User: What surface does this nanobody cover on AllR, an HTH-type transcriptional repressor from Gammaproteobacteria?

Target: MSATDIKKPRGRPRQTAIESAPAKALDKGLSALRRIAESDGISLNDLSLDLEMPLATLHRLLLTLESHGFVRQSKSDATWSIGIEAFRVGSAFPRAAKLLSIARPVLKDLALKTGETANLGVIDQSEVIFIAQHETHHAIRAFFRPGSRSSWHSSGIGKVIVAFSDPLDQRSQLEKAPFEQFTQHTLVQVDELIQELKRIRNVGYAFDQEERFIGMRCIGAPVFNSNNQVVAGISISGPVARMSDDLIVQLGQETARHGEEISKQLGAGADH

Starting nanobody: EVQLVESGGGLVQAGGSLRLSCVASGITIGNHYMAWYRQPPGNERDWVATIFRGRTKYADSVKGRFTVSRDNAKNTLYLQMNSLEPEDTATYYCWDDLHDIWGQGTLVTVSS

This is the structural model for those sequences.
């Protein structure tokens, strides 16, 4: 609360560095890399259209990325896909390997007990990144591409992580308005989000009531480390027809119980 | 009426200890998300510690010296303050998140 009144540097702002990438060629190359990662192979032409980037410029960037192993071109259809170096470099991030090994059995149990897809996600800046999943066997089910991102304000995992974050971090997230409206149910006003975060802290889980996708619900619960800091969220996601109003409290409690199990194994204590 | 009332403040020498109490009336604090804040003289209110269902967190400046706890039978939140330093001098406030209510504060003065 009072930390918002600690003035950030009153000297020269860094406006130009934030708005414009200092190394434009690198920025463009990273954008291409991200777009390729979101595909199952993409042609140079399609990538050029998606990024609004000239073919010759894009091709030079792809050749550079390929020379370092970050992308590769299929010889059979000339599409571009992620190369092994991207995996190797990204593997340095999972210092959460302990988290994943603990979480995977818990995700399986949660999915079996609820009949819905169970997820584990972390927050990066203002977005949830899904890092593990156990799918339900139902034909109609939630599916999230590994590594996909979702804004925190429309995500059960995102809302619960922000709700249990330290006050300064929570305020930082709220100051990133405006919040995109994805459906008529998306909470986009700061005062609405404040009240939602308060409700989440009271009940111990977050409810995504069709806030990202019409027809889909998500319930998220926090995962704490040994310092009682929220480090992840566990969730279930499924269609409204299965995750009916009369089940939400029960599903919320079950999801929270599974989050507690992961937290316990990470060394978090109820009485710390 | 719903109230939080802090007590236990006072004058203490550096290195000493105090235990602050926050008694709730008109509500049951149960497992509520609650916090202690402090306002040093002439400064903004700063977060000190949080408790939710027995999980506790502390600002870096007080970690290892302060302990937040609660007694649901007495409907009371506590802040145990050890190894007090002059920089801990402030008015200390109790806050209940669910009802968005603050106590009136209790003054702690730490002399050198």
């Amino acid at each position: 609360m009072s930390a918002t009144d600690i003035k950030k540097p009153r000297g020269r702002p860094r406006q130009t560095a934030i708005e414009s990438a200092p190394a434009k060629a690198l920025d463009k190359g990273l954008s291409a890399l991200r777009r390729i990662a979101e595909s199952d192979g993409i042609s140079l032409n399609d990538l050029s259209l998606d990024l609004e980037m000239p073919l010759a410029t894009l091709h030079r960037l792809l050749l550079t990325l390929e020379s370092h192993g970050f992308v590769r071109q299929s010889k059979s259809d000339a599409t571009w896909s992620i190369g092994i170096e991207a995996f190797r470099v990204g593997s340095a991030f999972p210092r959460a390997a302990k988290l994943l090994s603990i979480a995977r059995p818990v995700l399986k149990d949660l999915a079996l007990k609820t009949g819905e897809t169970a997820n584990l996600g972390v927050i990066d800046q203002s977005e949830v990144i899904f890092i593990a999943q156990h799918e339900t066997h139902h034909a109609i089910r939630a599916f999230f591409r590994p590594g996909s991102r979702s804004s925190w304000h429309s995500s059960g995992i995102g809302k619960v992580i922000v709700a249990f974050s330290d006050p300064l971090d929570q305020r930082s997230q709220l100051e990133k308005a405006p919040f995109e409206q994805f459906t008529q149910h998306t909470l986009v006003q700061v005062d609405e989000l404040i009240q939602e975060l308060k409700r989440i802290r009271n009940v111990g889980y977050a409810f995504d009531q069709e806030e990202r996708f019409i027809g889909m619900r998500c319930i998220g619960a926090p995962v704490f480390n040994s310092n009682n800091q929220v480090v992840a969220g566990i969730s279930i996601s499924g269609p409204v027809a299965r995750m009916s109003d009369d089940l939400i409290v029960q599903l919320g409690q079950e999801t929270a119980r599974h989050g507690e199990e992961i937290s316990k194994q990470l060394g978090a204590g109820a009485d710390h | 009426e719903v109230q939080l009332v802090e007590s236990g403040g006072g004058l203490v020498q550096a290195g000493g200890s105090l235990r602050l109490s926050c008694v709730a009336s008109g509500i049951t604090i149960g497992n509520h998300y609650m916090a202690w804040y402090r306002q040093p003289p002439g400064n903004e209110r700063d977060w000190v510690a949080t408790i939710f269902r027995g999980r506790t967190k502390y600002a870096d400046s007080v970690k290892g010296r302060f302990t937040v706890s609660r007694d649901n039978a007495k409907n009371t939140l506590y802040l145990q303050m050890n190894s007090l330093e002059p920089e801990d001098t402030a008015t200390y406030y109790c806050w209940d998140d669910l009802h968005d209510i603050w106590g009136q504060g209790t003054l702690v003065t730490v002399s050198s």

Expert: It covers a patch of helices, loops and a strand, including the target's Phe164, Asp166, Arg201, Phe224 and Asn228. Numbering is sequential along each chain, with no antibody scheme. Structures and binding effects here are model predictions, and experiments could disagree.

User: Design 1 makes the binder mutations Tyr33→Glu/Leu98→Gln. Tyr33 in CDR1 rests against the target's Phe164 and Arg201, and Leu98 in CDR3 against its Asn202. What happens?

Expert: Predicted binding is greatly reduced, with no reliable placement of the nanobody. Polar replacements may sacrifice useful packing at either position.

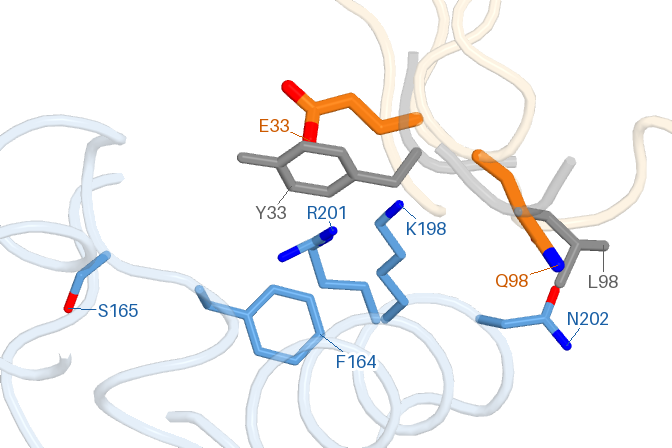
Tyr33→Glu/Leu98→Gln near target Phe164, Arg201 and Asn202, with old side chains gray, new ones orange and target residues blue. These views use one predicted model apiece and draw its polar contacts as dashes; the description keeps to bonds found in a majority of the models.

User: Design 2 is Gly54→Phe/Asp97→Arg. Gly54 in CDR2 grazes the target's Ala270, Asp271 and His272, while Asp97 in CDR3 packs and forms a salt bridge with its Arg201.

Expert: This is predicted to impair binding severely, leaving the pose uncertain. Arg97 would face another positive charge, and Phe54 might crowd the loop.

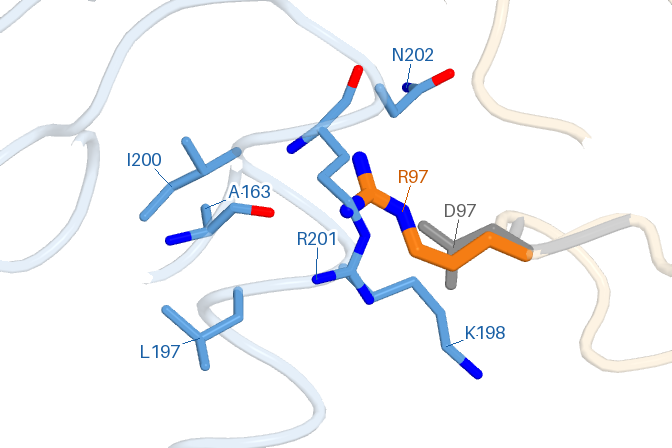
Asp97→Arg beside target Lys198, Arg201 and Asn202.

User: Design 3 is Gly54→Ser/Asp100→Ser. Gly54 skims that same loop, and Asp100 in CDR3 only brushes the target's Lys198.

Expert: Predicted binding is improved, making this the running best. Ser54 hydrogen-bonds to the target's Asp271 backbone and Ser100 to its Lys198. Small hydroxyl side chains seem to suit these edges, though either could account for the gain.

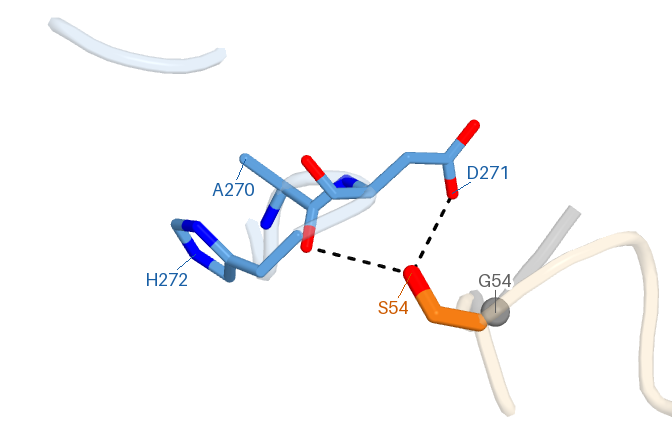
Gly54→Ser beside target Ala270, Asp271 and His272.

User: Design 4 adds Tyr33→Glu/Leu98→Met to design 3, where Tyr33 lies against the target's Arg201 and Leu98 against its Asn202.

Expert: The pair is predicted to impair binding greatly, and no dependable pose emerges. Methionine keeps position 98 hydrophobic, so suspicion falls on losing the tyrosine ring, even for an acid that might pair with arginine.

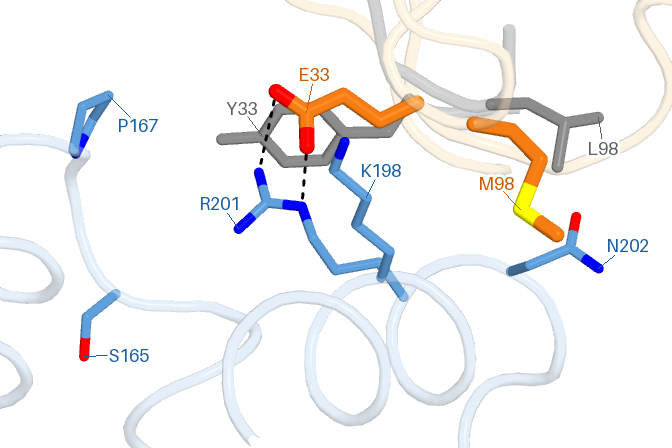
Tyr33→Glu/Leu98→Met near target Arg201 and Asn202.

User: Design 5 is Tyr33→Glu/Arg55→His. Tyr33 touches the target's Arg201. Arg55 in CDR2 lies against the target's Phe224 and Asn228, forms a salt bridge with Glu260 and hydrogen-bonds to the Gly269 backbone.

Expert: Predicted binding is sharply reduced, with no clear docking position. Histidine has less reach than arginine, but Glu33 could explain the loss alone.

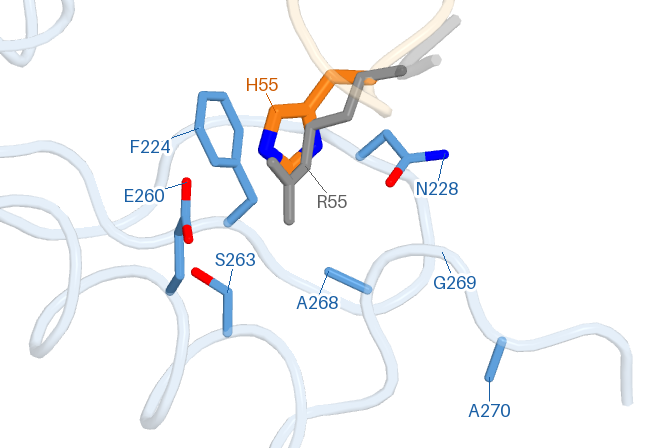
Arg55→His near target Phe224, Asn228 and Glu260.

User: What about design 6, Phe52→Ile/Arg55→Val? Phe52 in CDR2 meets the target's Phe164, and Arg55 has the contacts just described.

Expert: Predicted binding is much reduced, and the pose is unresolved. Short, branched side chains may cover too little of the target's two phenylalanines.

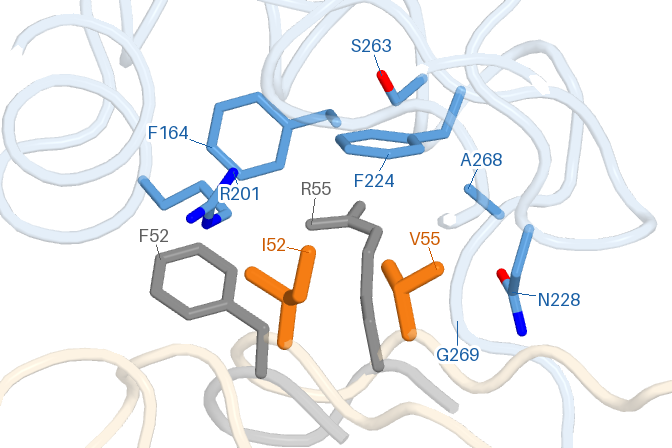
Phe52→Ile/Arg55→Val near target Phe164 and Phe224.

User: Design 7 is Tyr33→Met/Arg55→Lys, changing the residues that face the target's Arg201 and Glu260.

Expert: It is predicted to impair binding markedly, without a trustworthy pose. Keeping hydrophobicity at 33 and charge at 55 is not enough, perhaps because both replacements lack the originals' flat groups.

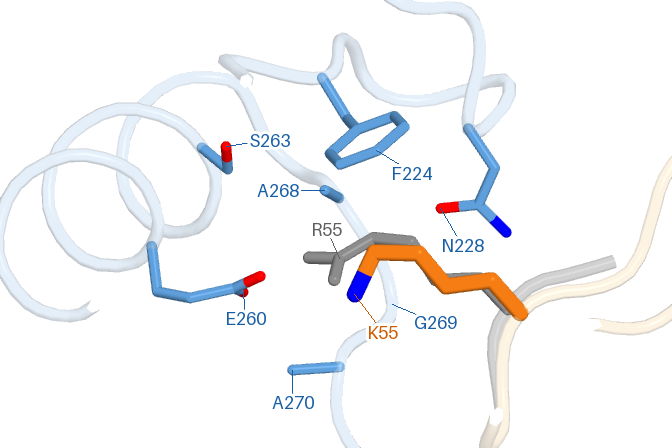
Arg55→Lys near target Phe224, Glu260 and Gly269.

User: Design 8 is Arg55→Pro/Leu98→Ile. Arg55 lies along the target's Phe224 and Asn228, and Leu98 meets its Asn202.

Expert: Predicted binding is heavily reduced, and the nanobody has no settled position. Proline could distort CDR2, though isoleucine's different branching may also matter.

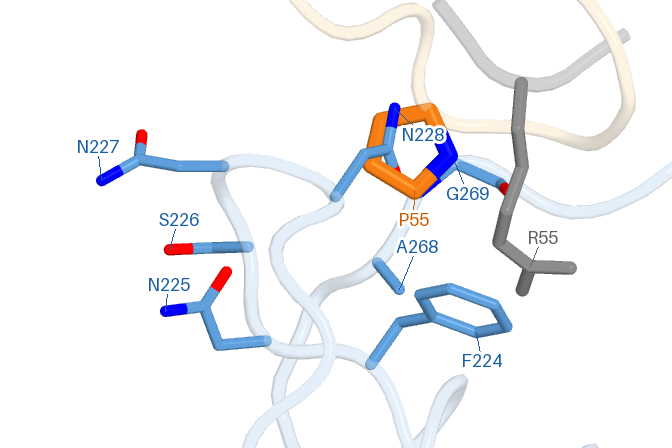
Arg55→Pro near target Phe224 and Asn228.

User: In design 9, Arg55→Glu/Asp97→Thr replaces the salt-bridge partners of the target's Glu260 and Arg201. How does it fare?

Expert: Predicted binding is far reduced, with no credible pose. Neither bridge could survive, and Glu55 may repel Glu260.

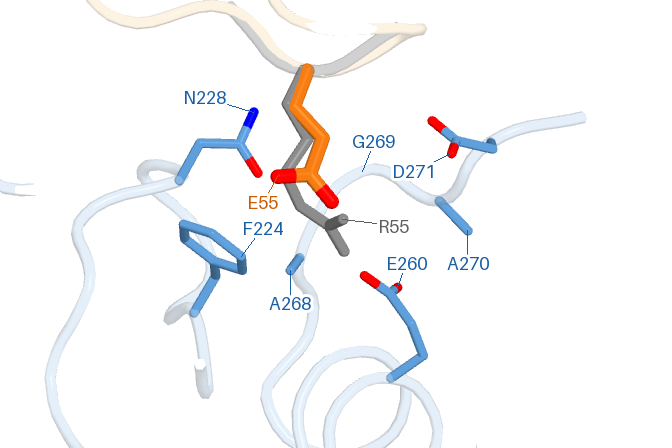
Arg55→Glu near target Phe224 and Glu260.

User: Design 10 is Phe52→Val/Arg55→Pro, at the contacts with the target's Phe164 and Phe224.

Expert: These mutations are predicted to impair binding severely, and the arrangement is uncertain. As in design 6, CDR2 probably loses too much packing surface.

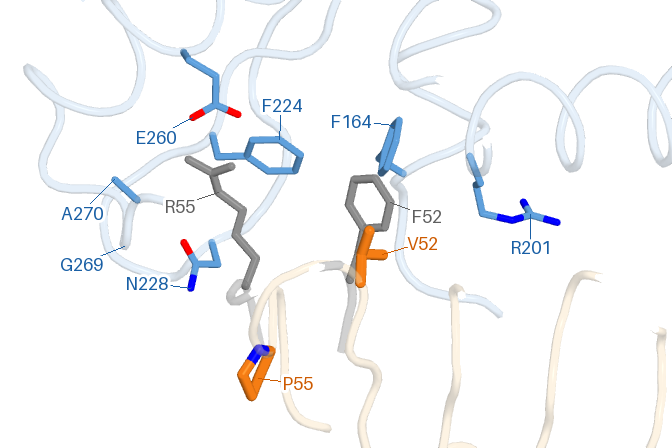
Phe52→Val/Arg55→Pro near target Phe164 and Phe224.

User: Design 11 is Tyr33→Asp/Arg55→Ser. The old residues lean on the target's Arg201 and Phe224, respectively.

Expert: Predicted binding is greatly reduced, and no placement stands out. Two short polar residues likely leave gaps where large ones sat.

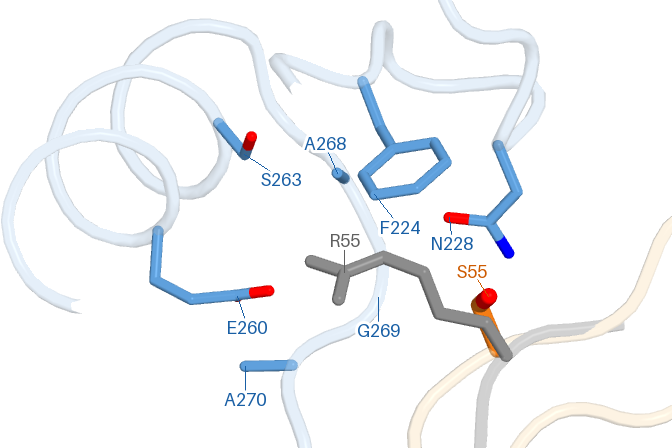
Arg55→Ser near target Phe224, Asn228 and Glu260.

User: And design 12, Tyr33→Pro/Phe52→Leu? These rings touch the target's Arg201 and Phe164.

Expert: The combination is predicted to impair binding strongly, with no reliable pose. Both aromatic contacts disappear, and proline may also strain the backbone. Design 3 remains the running best.

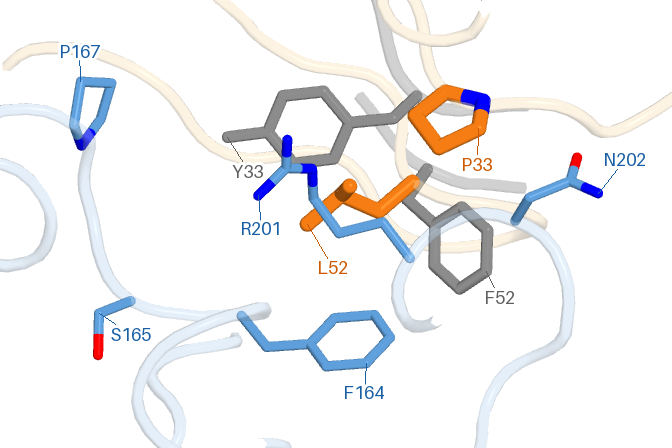
Tyr33→Pro/Phe52→Leu near target Phe164 and Arg201.

User: Design 13 is Ser54→Thr/Arg55→Tyr. Ser54 hydrogen-bonds to the target's Asp271 backbone, while Arg55 contacts its Phe224, Asn228, Glu260 and Gly269.

Expert: This is predicted to improve binding and becomes the running best. Tyr55 packs against the target's Phe224, Asn228, Ala268 and Gly269, while Thr54 has no lasting contact. The binder's Arg53 takes over the Glu260 salt bridge, and its Leu98 gains a backbone hydrogen bond to the target's Lys198. A broad ring plausibly suits this surface, so position 55 need not be charged. The earlier replacements there all came with changes at 33, 52, 97 or 98, which may explain those losses.

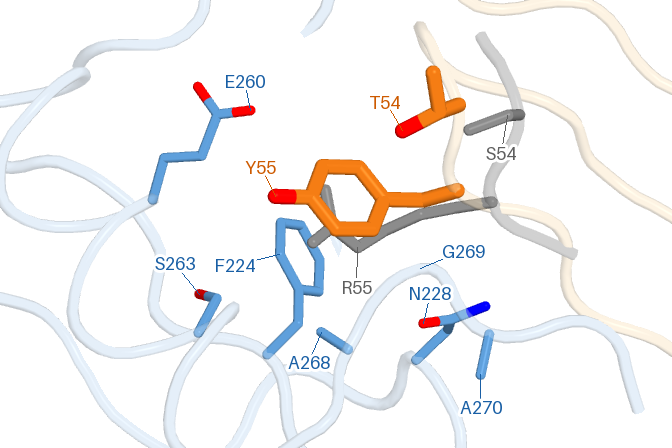
Ser54→Thr/Arg55→Tyr near target Phe224, Asn228, Ala268 and Gly269.

User: Design 14 adds Phe52→Met/Asp97→Phe to design 13. Phe52 touches the target's Phe164, and Asp97 packs and pairs with its Arg201.

Expert: Predicted binding is drastically reduced, leaving the pose undefined. Losing the ring at 52, the acid at 97, or both could be responsible.

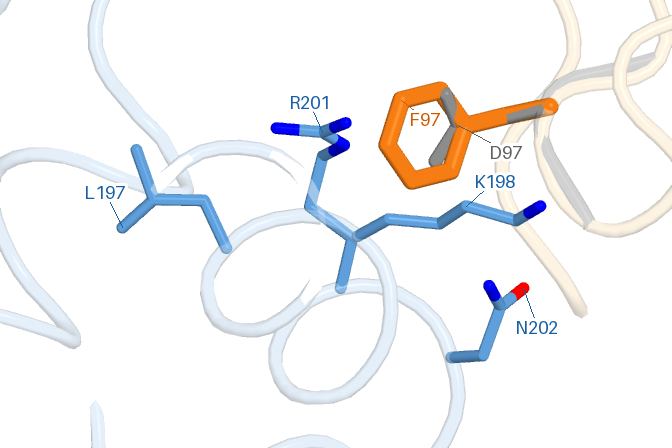
Asp97→Phe beside target Lys198, Arg201 and Asn202.

User: Design 15 is Phe52→Trp/Thr54→Ser, also on design 13. Phe52 rests on the target's Phe164, and Thr54 has no consistent partner.

Expert: Predicted binding is greatly improved, giving a new running best. Trp52 reaches the target's Phe164, Gly204 and Phe224 and hydrogen-bonds to its Arg201 backbone. Ser54 only skims the target's Gly269, Ala270 and His272. The binder loses Arg53's salt bridge, Leu98's backbone hydrogen bond and Lys57's packing against target Asn228. The larger ring, with its NH donor, is the likelier source of the gain, although it is not tested alone.

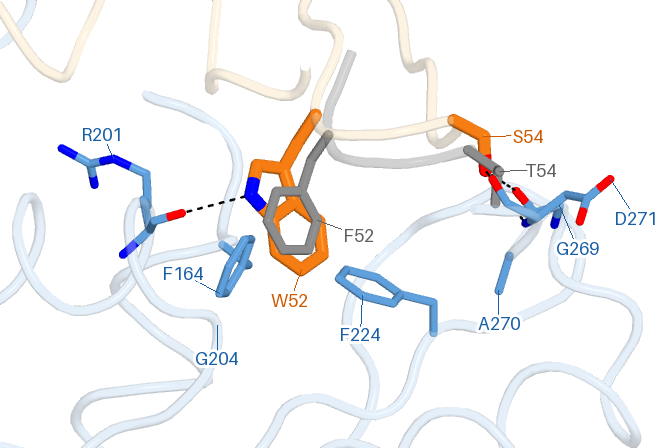
Phe52→Trp/Thr54→Ser near target Phe164, Arg201, Gly204 and Phe224.

User: Which design is best overall, and what does this target want?

Expert: Design 15 carries Phe52→Trp/Gly54→Ser/Arg55→Tyr/Asp100→Ser. Its predicted binding is greatly improved over the start, and its interface is confidently modelled.

Sequence: EVQLVESGGGLVQAGGSLRLSCVASGITIGNHYMAWYRQPPGNERDWVATIWRSYTKYADSVKGRFTVSRDNAKNTLYLQMNSLEPEDTATYYCWDDLHSIWGQGTLVTVSS

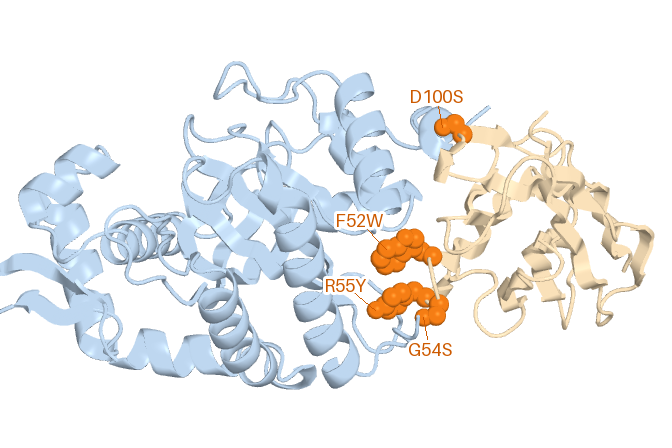
The whole final complex, with the target pale blue, the binder pale orange and side chains that differ from the start as orange spheres.

The predictions favor large aromatics in CDR2: Trp52 spanning the target's Phe164 and Phe224, and Tyr55 against its Phe224 and Asn228. They favor keeping Tyr33 and acidic Asp97 against target Arg201, and Leu98 against target Asn202. Small polar serines suit the edge positions 54 and 100.

Three unmutated binder residues also support the modelled interface. Framework Trp47 packs against target Asp166 and Pro167, and the Thr56 backbone hydrogen-bonds to target Asn228. Lys57 forms a salt bridge with target Asp166 and a hydrogen bond to the Phe164 backbone.

Since every design changes two residues, individual effects remain inferences. Still, the predictions favor avoiding nonaromatic residues at 33 and 52, loss of the acid at 97 and, more tentatively, short side chains or proline at 55.